# A nanobody against TATA-box binding protein

The starting design is a nanobody that sits across strands and loops of TATA-box binding protein, a general transcription factor. Structures and binding outcomes here all come from computational prediction; nothing has been measured in an experiment.

Target sequence: MRIREPKTTALIFVSGKMVVTGAKSEEQSKLAARKYARIIQKLGFPARFNEFKIQNIVGSCDVKFPIRLEGLACAHGHFSSYEPELFPGLIYRMVKPKIVLLIFVSGKIVLTGAKVREEIYQAFENIYPVLTDFRKT

Starting nanobody: QVQLAETGGGLVQPGGARTLSCAASESLSSFAFLGWYRQAPGKPRELVAEIASNGGARYGDSLKGRFTISRDNAANTVNLQMNNLAPEDTALYYCNALRVIRLTPYGYWGQGTQVTVSS

In silico complex, binder last:
Amino acid sequence: MRIREPKTTALIFVSGKMVVTGAKSEEQSKLAARKYARIIQKLGFPARFNEFKIQNIVGSCDVKFPIRLEGLACAHGHFSSYEPELFPGLIYRMVKPKIVLLIFVSGKIVLTGAKVREEIYQAFENIYPVLTDFRKT
Amino acid sequence: QVQLAETGGGLVQPGGARTLSCAASESLSSFAFLGWYRQAPGKPRELVAEIASNGGARYGDSLKGRFTISRDNAANTVNLQMNNLAPEDTALYYCNALRVIRLTPYGYWGQGTQVTVSS
Repeated sequence: MRIREPKTTALIFVSGKMVVTGAKSEEQSKLAARKYARIIQKLGFPARFNEFKIQNIVGSCDVKFPIRLEGLACAHGHFSSYEPELFPGLIYRMVKPKIVLLIFVSGKIVLTGAKVREEIYQAFENIYPVLTDFRKT
Repeated sequence: QVQLAETGGGLVQPGGARTLSCAASESLSSFAFLGWYRQAPGKPRELVAEIASNGGARYGDSLKGRFTISRDNAANTVNLQMNNLAPEDTALYYCNALRVIRLTPYGYWGQGTQVTVSS
């Protein structure tokens, strides 16, 4: 199920639980969830907006320099999975905060798995010195 | 669908040892990280051990070097060797796997196996 404003997608389960994806902010996600619930009510089902919970916040940025992924993976081997034949980026599992980072040679970074936006910012602050240590020259 | 099946739980005496095993329905090489978590009654789920695709392992702070995680690629299992078990190690132990598909991380969990340490 999709709506145009905000542009999102809803996955609806037999349990009646609904997951909304594609929203660009918490406010937009909450608005979309209410719109989907109202559509279901108009179809004659007993639906209401009982609980809104952020399941995953994704951030992205570009540090504007290339990164030596092989070196990073070697130095941080306990946190890193780098198998370029399977996935071109380095997958970094940060412990505090608990965030999964996708780190690319280009300097592009994806930060996923946050429950609040502060975790994205903290994860970036934690990884930035590591990225600079492995800047590709 | 990825399925993870834990075995090796049960009752064990204090000071004893036990190996938990987790069989995966897909090749272990498809996962970036494999690990074990545990949850005791009334407590949050906590990391026990995690192993990266390169073999690098990390452990929860409270384990004091008593536990070892390993992969058996031939058996397609991830194993947790637990030594010098104490009553505080009583918990439901879960296998966990993580991989990335199209920039999205996916986590998978087993049903858990109970380990009970009592005299």

Numbering runs sequentially along each chain, not by an antibody scheme.

In CDR1, Ala32 rests on the target's Ile91, while Phe33 covers its Phe79, Ser80, Ser81 and Arg93. CDR2 follows the target loop from Gly77 to Glu83, and its Glu50 forms a salt bridge with target Arg93. CDR3 lies over a largely hydrophobic patch comprising the target's Phe87, Ile91, Val100, Leu102, Phe104 and Thr112.

Each step makes one or more replacements in the incumbent, the best nanobody so far, and is compared with it.

## Step 1: histidine in place of Arg58

Q: How does this CDR2 replacement fare?

A: It is predicted to be very harmful. Arg58 lies against the target's Phe79 and Val95, close to the like charge of Arg93. Histidine might ease that repulsion, yet the variant has no reliable pose, and the contacts do not explain why. Arg58 stays.

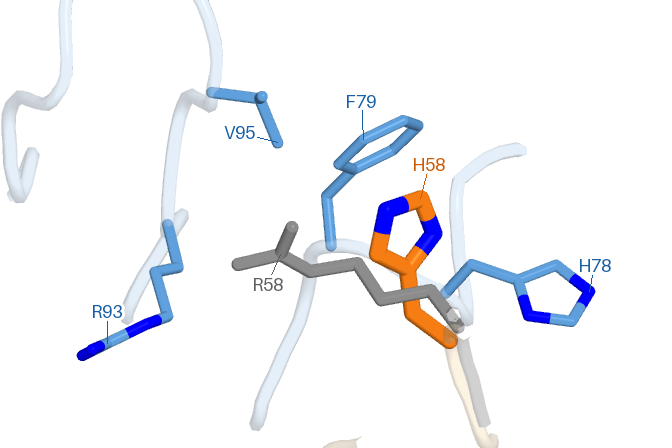
Histidine in place of Arg58 near target His78, Phe79, Arg93 and Val95, with the old side chain gray, the new one orange and target residues blue. Only one of the repeated predictions is pictured each time, with dashes for its possible hydrogen bonds; the text follows the consensus of the predictions, so the two can differ.

## Step 2: proline in place of Ala32, histidine in place of Ser53, serine in place of Ala57

Q: What comes of changing CDR1 and CDR2 together?

A: The variant ranks lower and is dropped. Pro32 still meets target Ile91, and Ser57 keeps the backbone hydrogen bond to target His78. His53 bonds to target Glu83 but loses serine's bond to Ser81. In CDR3, Leu103 gains a backbone bond to target Thr112, but both it and the nanobody's Val100 leave target Phe87. These losses may matter, though no single replacement can be blamed.

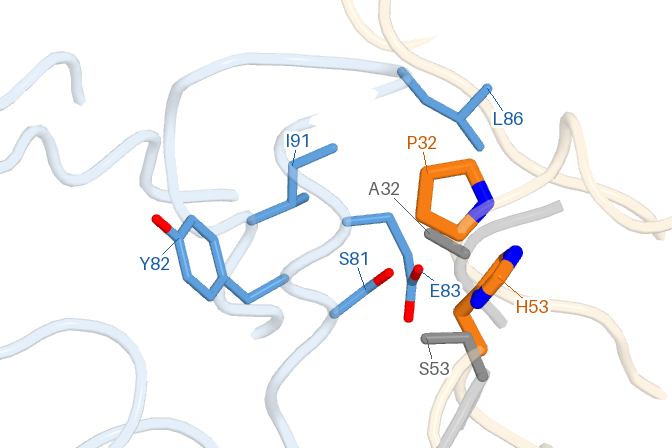
Histidine in place of Ser53 and proline in place of Ala32, with target Ser81, Glu83 and Ile91.

## Step 3: leucine in place of Ala52

Q: What does a larger side chain do at this CDR2 position?

A: The design ranks far lower, so alanine stays. Ala52 only grazes the target's Gly77, His78 and Ser80, and with leucine the model cannot settle on a placement. There may be too little room beside this loop.

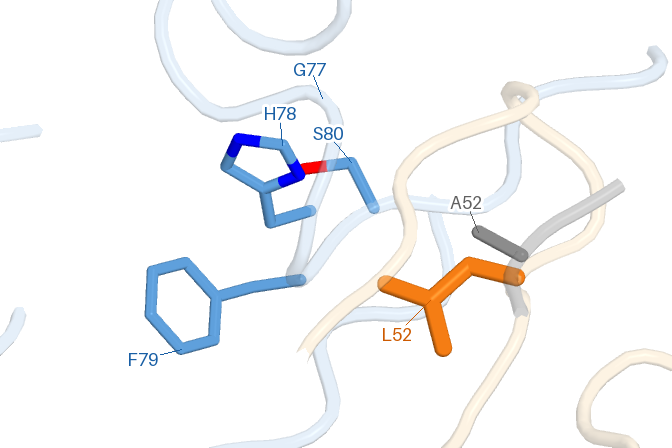
Leucine in place of Ala52, laid onto the incumbent's pose beside target Gly77, His78, Phe79 and Ser80.

## Step 4: glycine in place of Ser53, glutamate in place of Gly56, valine in place of Leu103

Q: How do these CDR2 and CDR3 replacements compare with the incumbent?

A: Together they are predicted to be very harmful and are discarded. Glycine lacks the hydroxyl that suits Ser53 to bonding with target Ser81 and Glu83. Glutamate adds charge near target Gly77 and His78, and valine shortens a side chain that reaches target Phe87, Leu102 and Phe104. No dependable pose emerges, and the effects cannot be separated.

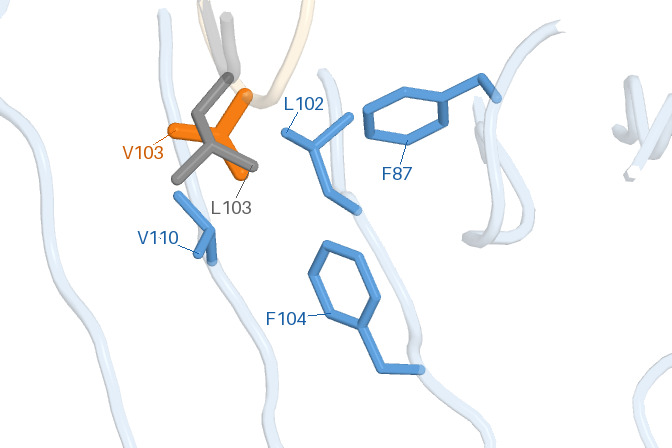
Valine in place of Leu103, laid onto the incumbent's pose near target Phe87, Leu102 and Phe104.

## Step 5: arginine in place of Ser53

Q: What is the effect of a positive charge here in CDR2?

A: The variant ranks far lower, and serine remains. Arginine could in principle pair with target Glu83, but the complex becomes uncertain. Ser53's short-range hydrogen bonds to target Ser81 and Glu83 may be hard to reproduce with another side chain.

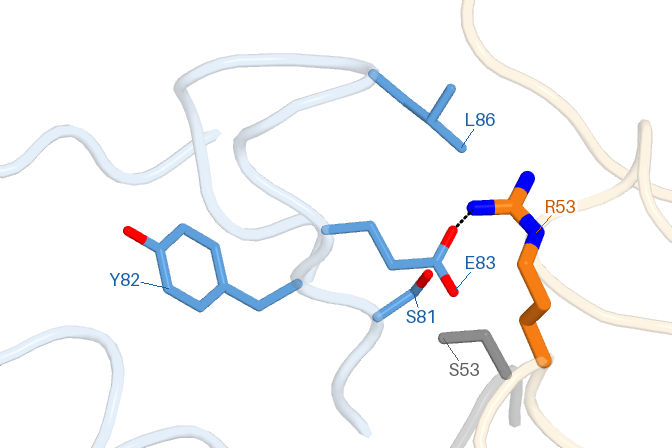
Arginine in place of Ser53, with target Ser81, Tyr82, Glu83 and Leu86.

## Step 6: proline in place of Ala32, tyrosine in place of Phe33, serine in place of Asn54

Q: Where does this CDR1 and CDR2 combination rank?

A: Far lower, so the incumbent holds. Ala32 contacts target Ile91, Phe33 nestles among target Phe79, Ser80, Ser81 and Arg93, and Asn54 bonds to the backbone of target Gly77. The variant lacks a trustworthy pose. Tyrosine's hydroxyl could crowd its site, or serine could fall short of Gly77, but neither is tested alone.

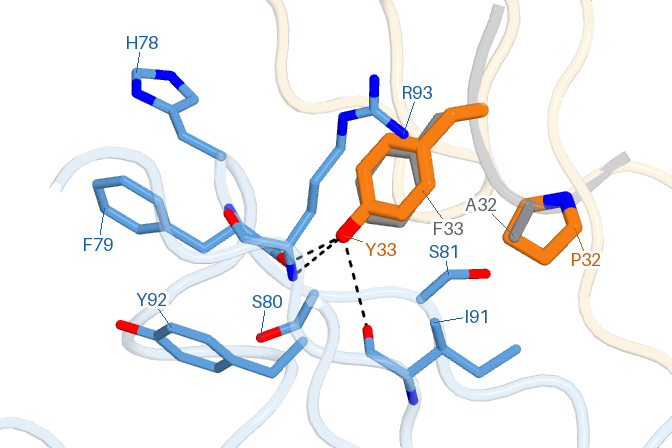
Tyrosine in place of Phe33 and proline in place of Ala32, with target Phe79, Ser80, Ser81, Ile91 and Arg93.

## Step 7: phenylalanine in place of Gly56

Q: What does an aromatic ring do in this part of CDR2?

A: It is predicted to be harmless, but brings no gain and is not kept. Glycine hardly reaches the target's Gly77 and His78, whereas the ring lies against both. There appears to be room here, although added contact alone does not lift the ranking.

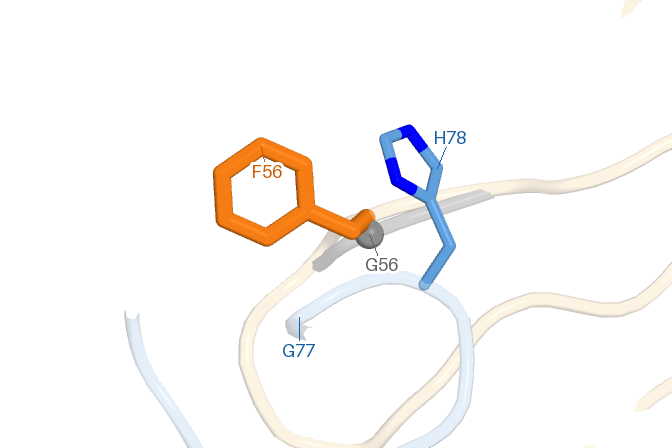
Phenylalanine in place of Gly56, beside target Gly77 and His78.

## Step 8: glycine in place of Asn96

Q: What follows from removing this CDR3 side chain?

A: The design ranks about level, and the incumbent stays. Asn96 only brushes target Arg93, and glycine makes no lasting contact, suggesting that the asparagine contributes little.

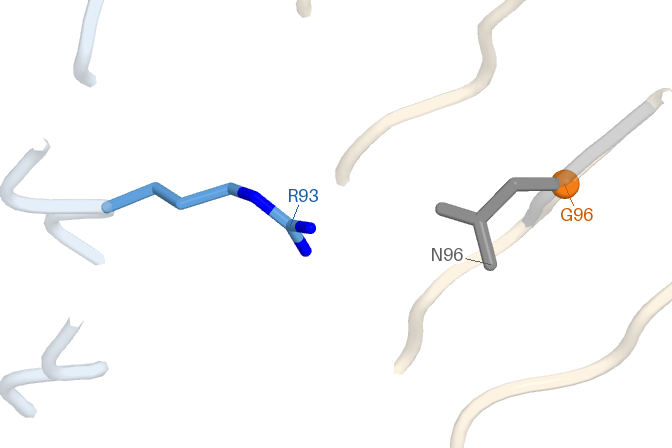
Glycine in place of Asn96, near target Arg93.

## Step 9: arginine in place of Leu98

Q: How does CDR3 respond to this replacement?

A: The change is predicted to be very harmful and is rejected. Leu98 leans on target Arg93, and with arginine no credible pose is found. Losing a nonpolar contact probably hurts, and the like charges may add repulsion.

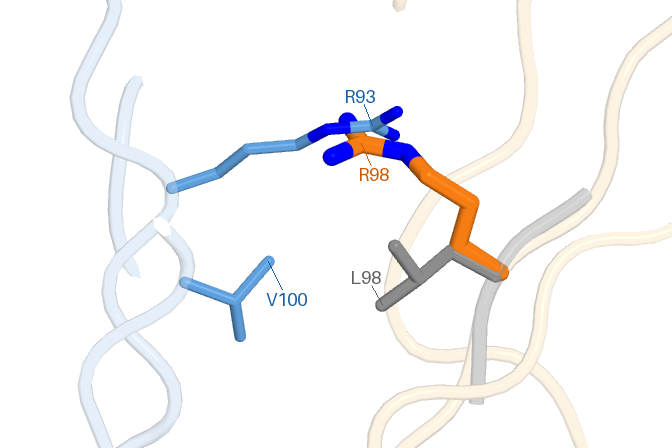
Arginine in place of Leu98, laid onto the incumbent's pose near target Arg93 and Val100.

## Step 10: valine in place of Ala57, aspartate in place of Asn96, isoleucine in place of Leu103

Q: What do these CDR2 and CDR3 replacements do together?

A: They rank lower, and none is kept. Val57 preserves the backbone bond to target His78, and Asp96 gains a salt bridge with target Arg93. Ile103, however, only skims target Phe87, Leu102 and Phe104, which leucine fits against. The looser packing may outweigh the new bridge, though this step cannot isolate it.

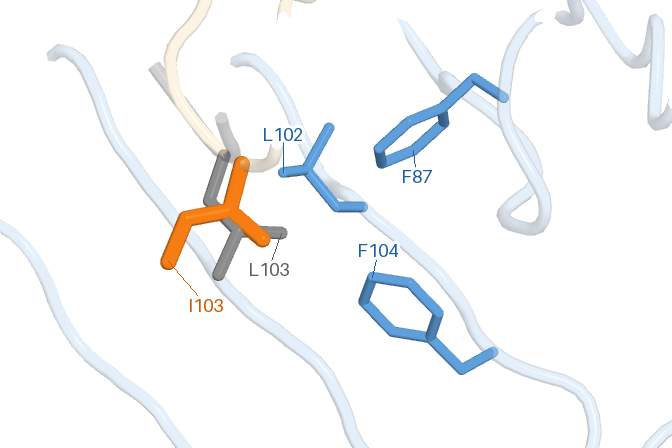
Isoleucine in place of Leu103, with target Phe87, Leu102 and Phe104.

## Step 11: leucine in place of Gly56

Q: What does an aliphatic side chain do at this CDR2 position?

A: It is predicted to be helpful, and the variant becomes the incumbent. Leucine settles against target Gly77 and His78, which glycine scarcely meets. Phenylalanine reaches the same residues without benefit, so leucine's shape may fit better; the contacts alone do not distinguish them.

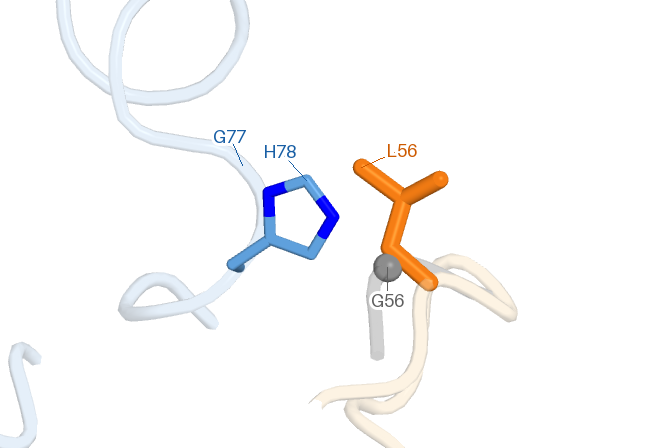
Leucine in place of Gly56, beside target Gly77 and His78.

## Step 12: histidine in place of Arg58

Q: How does this replacement fare with Leu56 present?

A: This time it is predicted to be harmless, without displacing the incumbent. Arg58 now only grazes target His78, Phe79 and Val95. Histidine bonds to the His78 backbone and rests on Phe79, while framework Tyr37 gains a hydrogen bond to target Arg93. The contrast with step 1 suggests that Leu56 helps CDR2 tolerate the change.

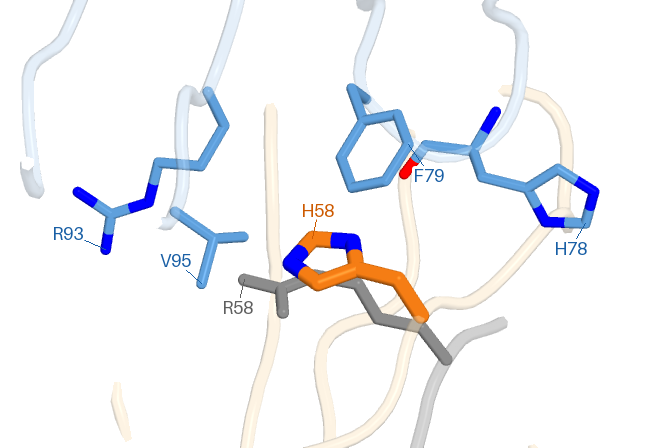
Histidine in place of Arg58 in the Leu56 design, with target His78, Phe79, Arg93 and Val95.

## Step 13: histidine in place of Arg58, valine in place of Pro105, glutamate in place of Gly107

Q: What happens when the same histidine accompanies replacements in CDR3?

A: The variant ranks higher, and all three carry forward. His58 and Tyr37 behave as in step 12, and Val105, like proline, contacts target Val100 and Thr112. Glu107 forms a salt bridge with target Arg93 where glycine had no stable contact. Phe33 also reaches target Ile91, while Ser53 stops packing against target Glu83. Since histidine alone is neutral, the gain probably involves CDR3, with the bridge a plausible but unisolated cause.

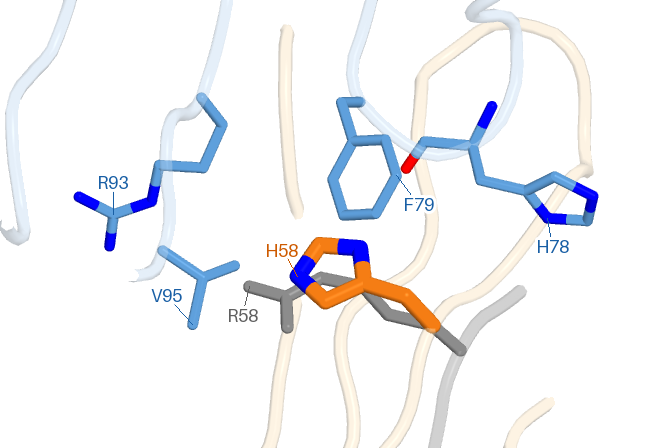
Histidine in place of Arg58 in the combined variant, with target His78, Phe79, Arg93 and Val95.

## Step 14: proline in place of Ala32

Q: What does this CDR1 replacement do by itself?

A: It is predicted to be helpful and joins the incumbent. Proline touches target Ile91 as alanine does, while hydrogen bonds from Tyr37 to target Arg93 and from Ser53 to target Glu83 disappear. The contacts do not explain the gain. Proline may stiffen CDR1, a benefit that other replacements could have masked in steps 2 and 6.

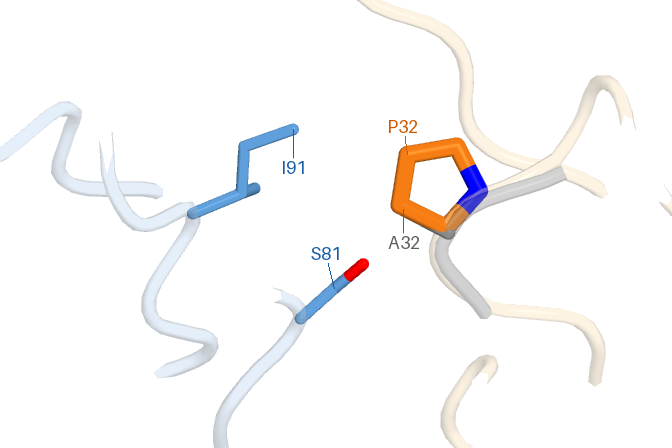
Proline in place of Ala32, with target Ser81 and Ile91.

## Step 15: arginine in place of Asn96

Q: What does a long, basic side chain do here in CDR3?

A: The design ranks lower, so asparagine stays. Asn96 has only slight contact with target Arg93; arginine brings a like charge close to it, and Glu107 loses its salt bridge. Tyr37 regains its bond to Arg93 but leaves target Lys98. Repulsion and the lost bridge are likely causes.

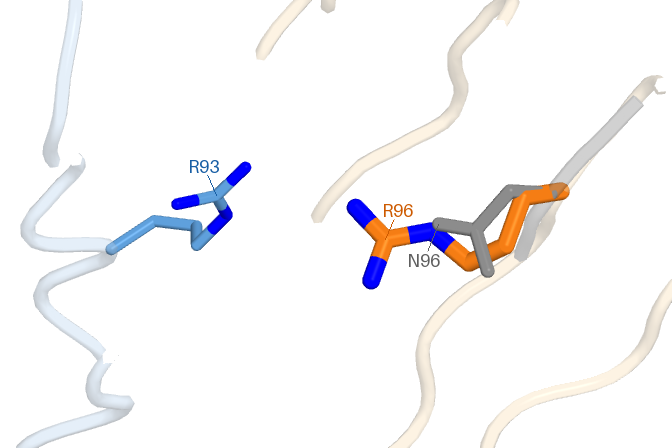
Arginine in place of Asn96, near target Arg93.

## Step 16: leucine in place of Pro32, glutamine in place of Leu98, tyrosine in place of Leu103

Q: How do these CDR1 and CDR3 replacements fare?

A: They are predicted to be very harmful and are set aside. The pose shifts, with position 32 moving from target Ile91 to Leu86 and Phe87. Gln98 trades leucine's contact with target Val100 for packing and a hydrogen bond at Arg93, and Tyr103 meets target Leu102 as well as Phe104. Glu50 bonds to target Ser81, and Ala52 and Phe33 reach target Glu83, but Phe33 leaves Phe79, Ser80 and Arg93. That displacement may be the main cost, though which replacement drives it is unknown.

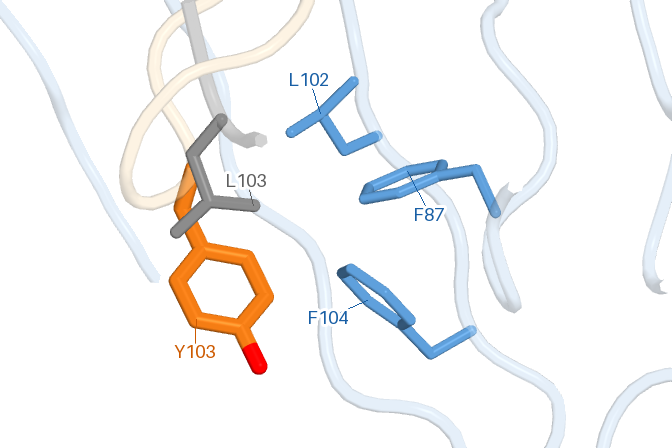
Tyrosine in place of Leu103, with target Phe87, Leu102 and Phe104.

## The resulting design

The best design overall comes from step 14 and carries Pro32, Leu56, His58, Val105 and Glu107. It ranks far higher than the start, and its interface is predicted with confidence.

Final nanobody: QVQLAETGGGLVQPGGARTLSCAASESLSSFPFLGWYRQAPGKPRELVAEIASNGLAHYGDSLKGRFTISRDNAANTVNLQMNNLAPEDTALYYCNALRVIRLTVYEYWGQGTQVTVSS

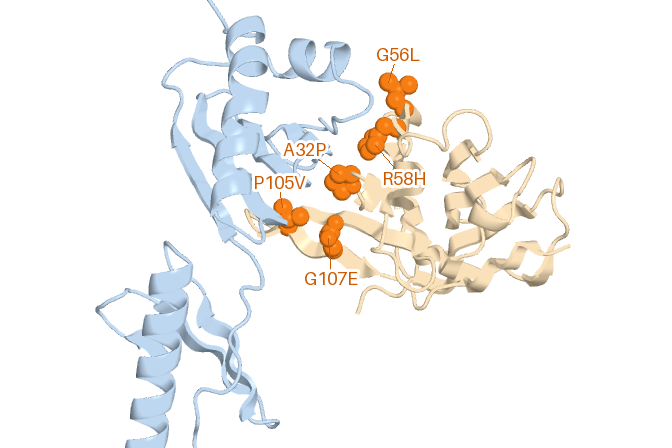
The final complex, with the target pale blue, the nanobody pale orange and side chains that differ from the start as orange spheres.

## What this target wants

Around target Arg93, the predictions favor acidic partners at nanobody positions 50 and 107, with Phe33 alongside. They disfavor arginine at 96 or 98.

Along the target loop from Gly77 to Ser81, they favor a small residue at 52, serine at 53 and leucine at 56. Asn54, the backbone of Ala57 and His58 supply hydrogen bonds to the target, although histidine is tolerated only in designs carrying Leu56. Avoid leucine at 52 and arginine at 53.

Over the hydrophobic patch, the predictions favor nonpolar side chains on the nanobody: Pro32 against Ile91, Leu98 and Val105 against the target's Val100, the nanobody's own Val100 against Phe87, Ile91 and Leu102, and Leu103 against Phe104. Every variant that replaces Leu103 ranks lower, though always with other changes present, so keeping leucine is the cautious choice.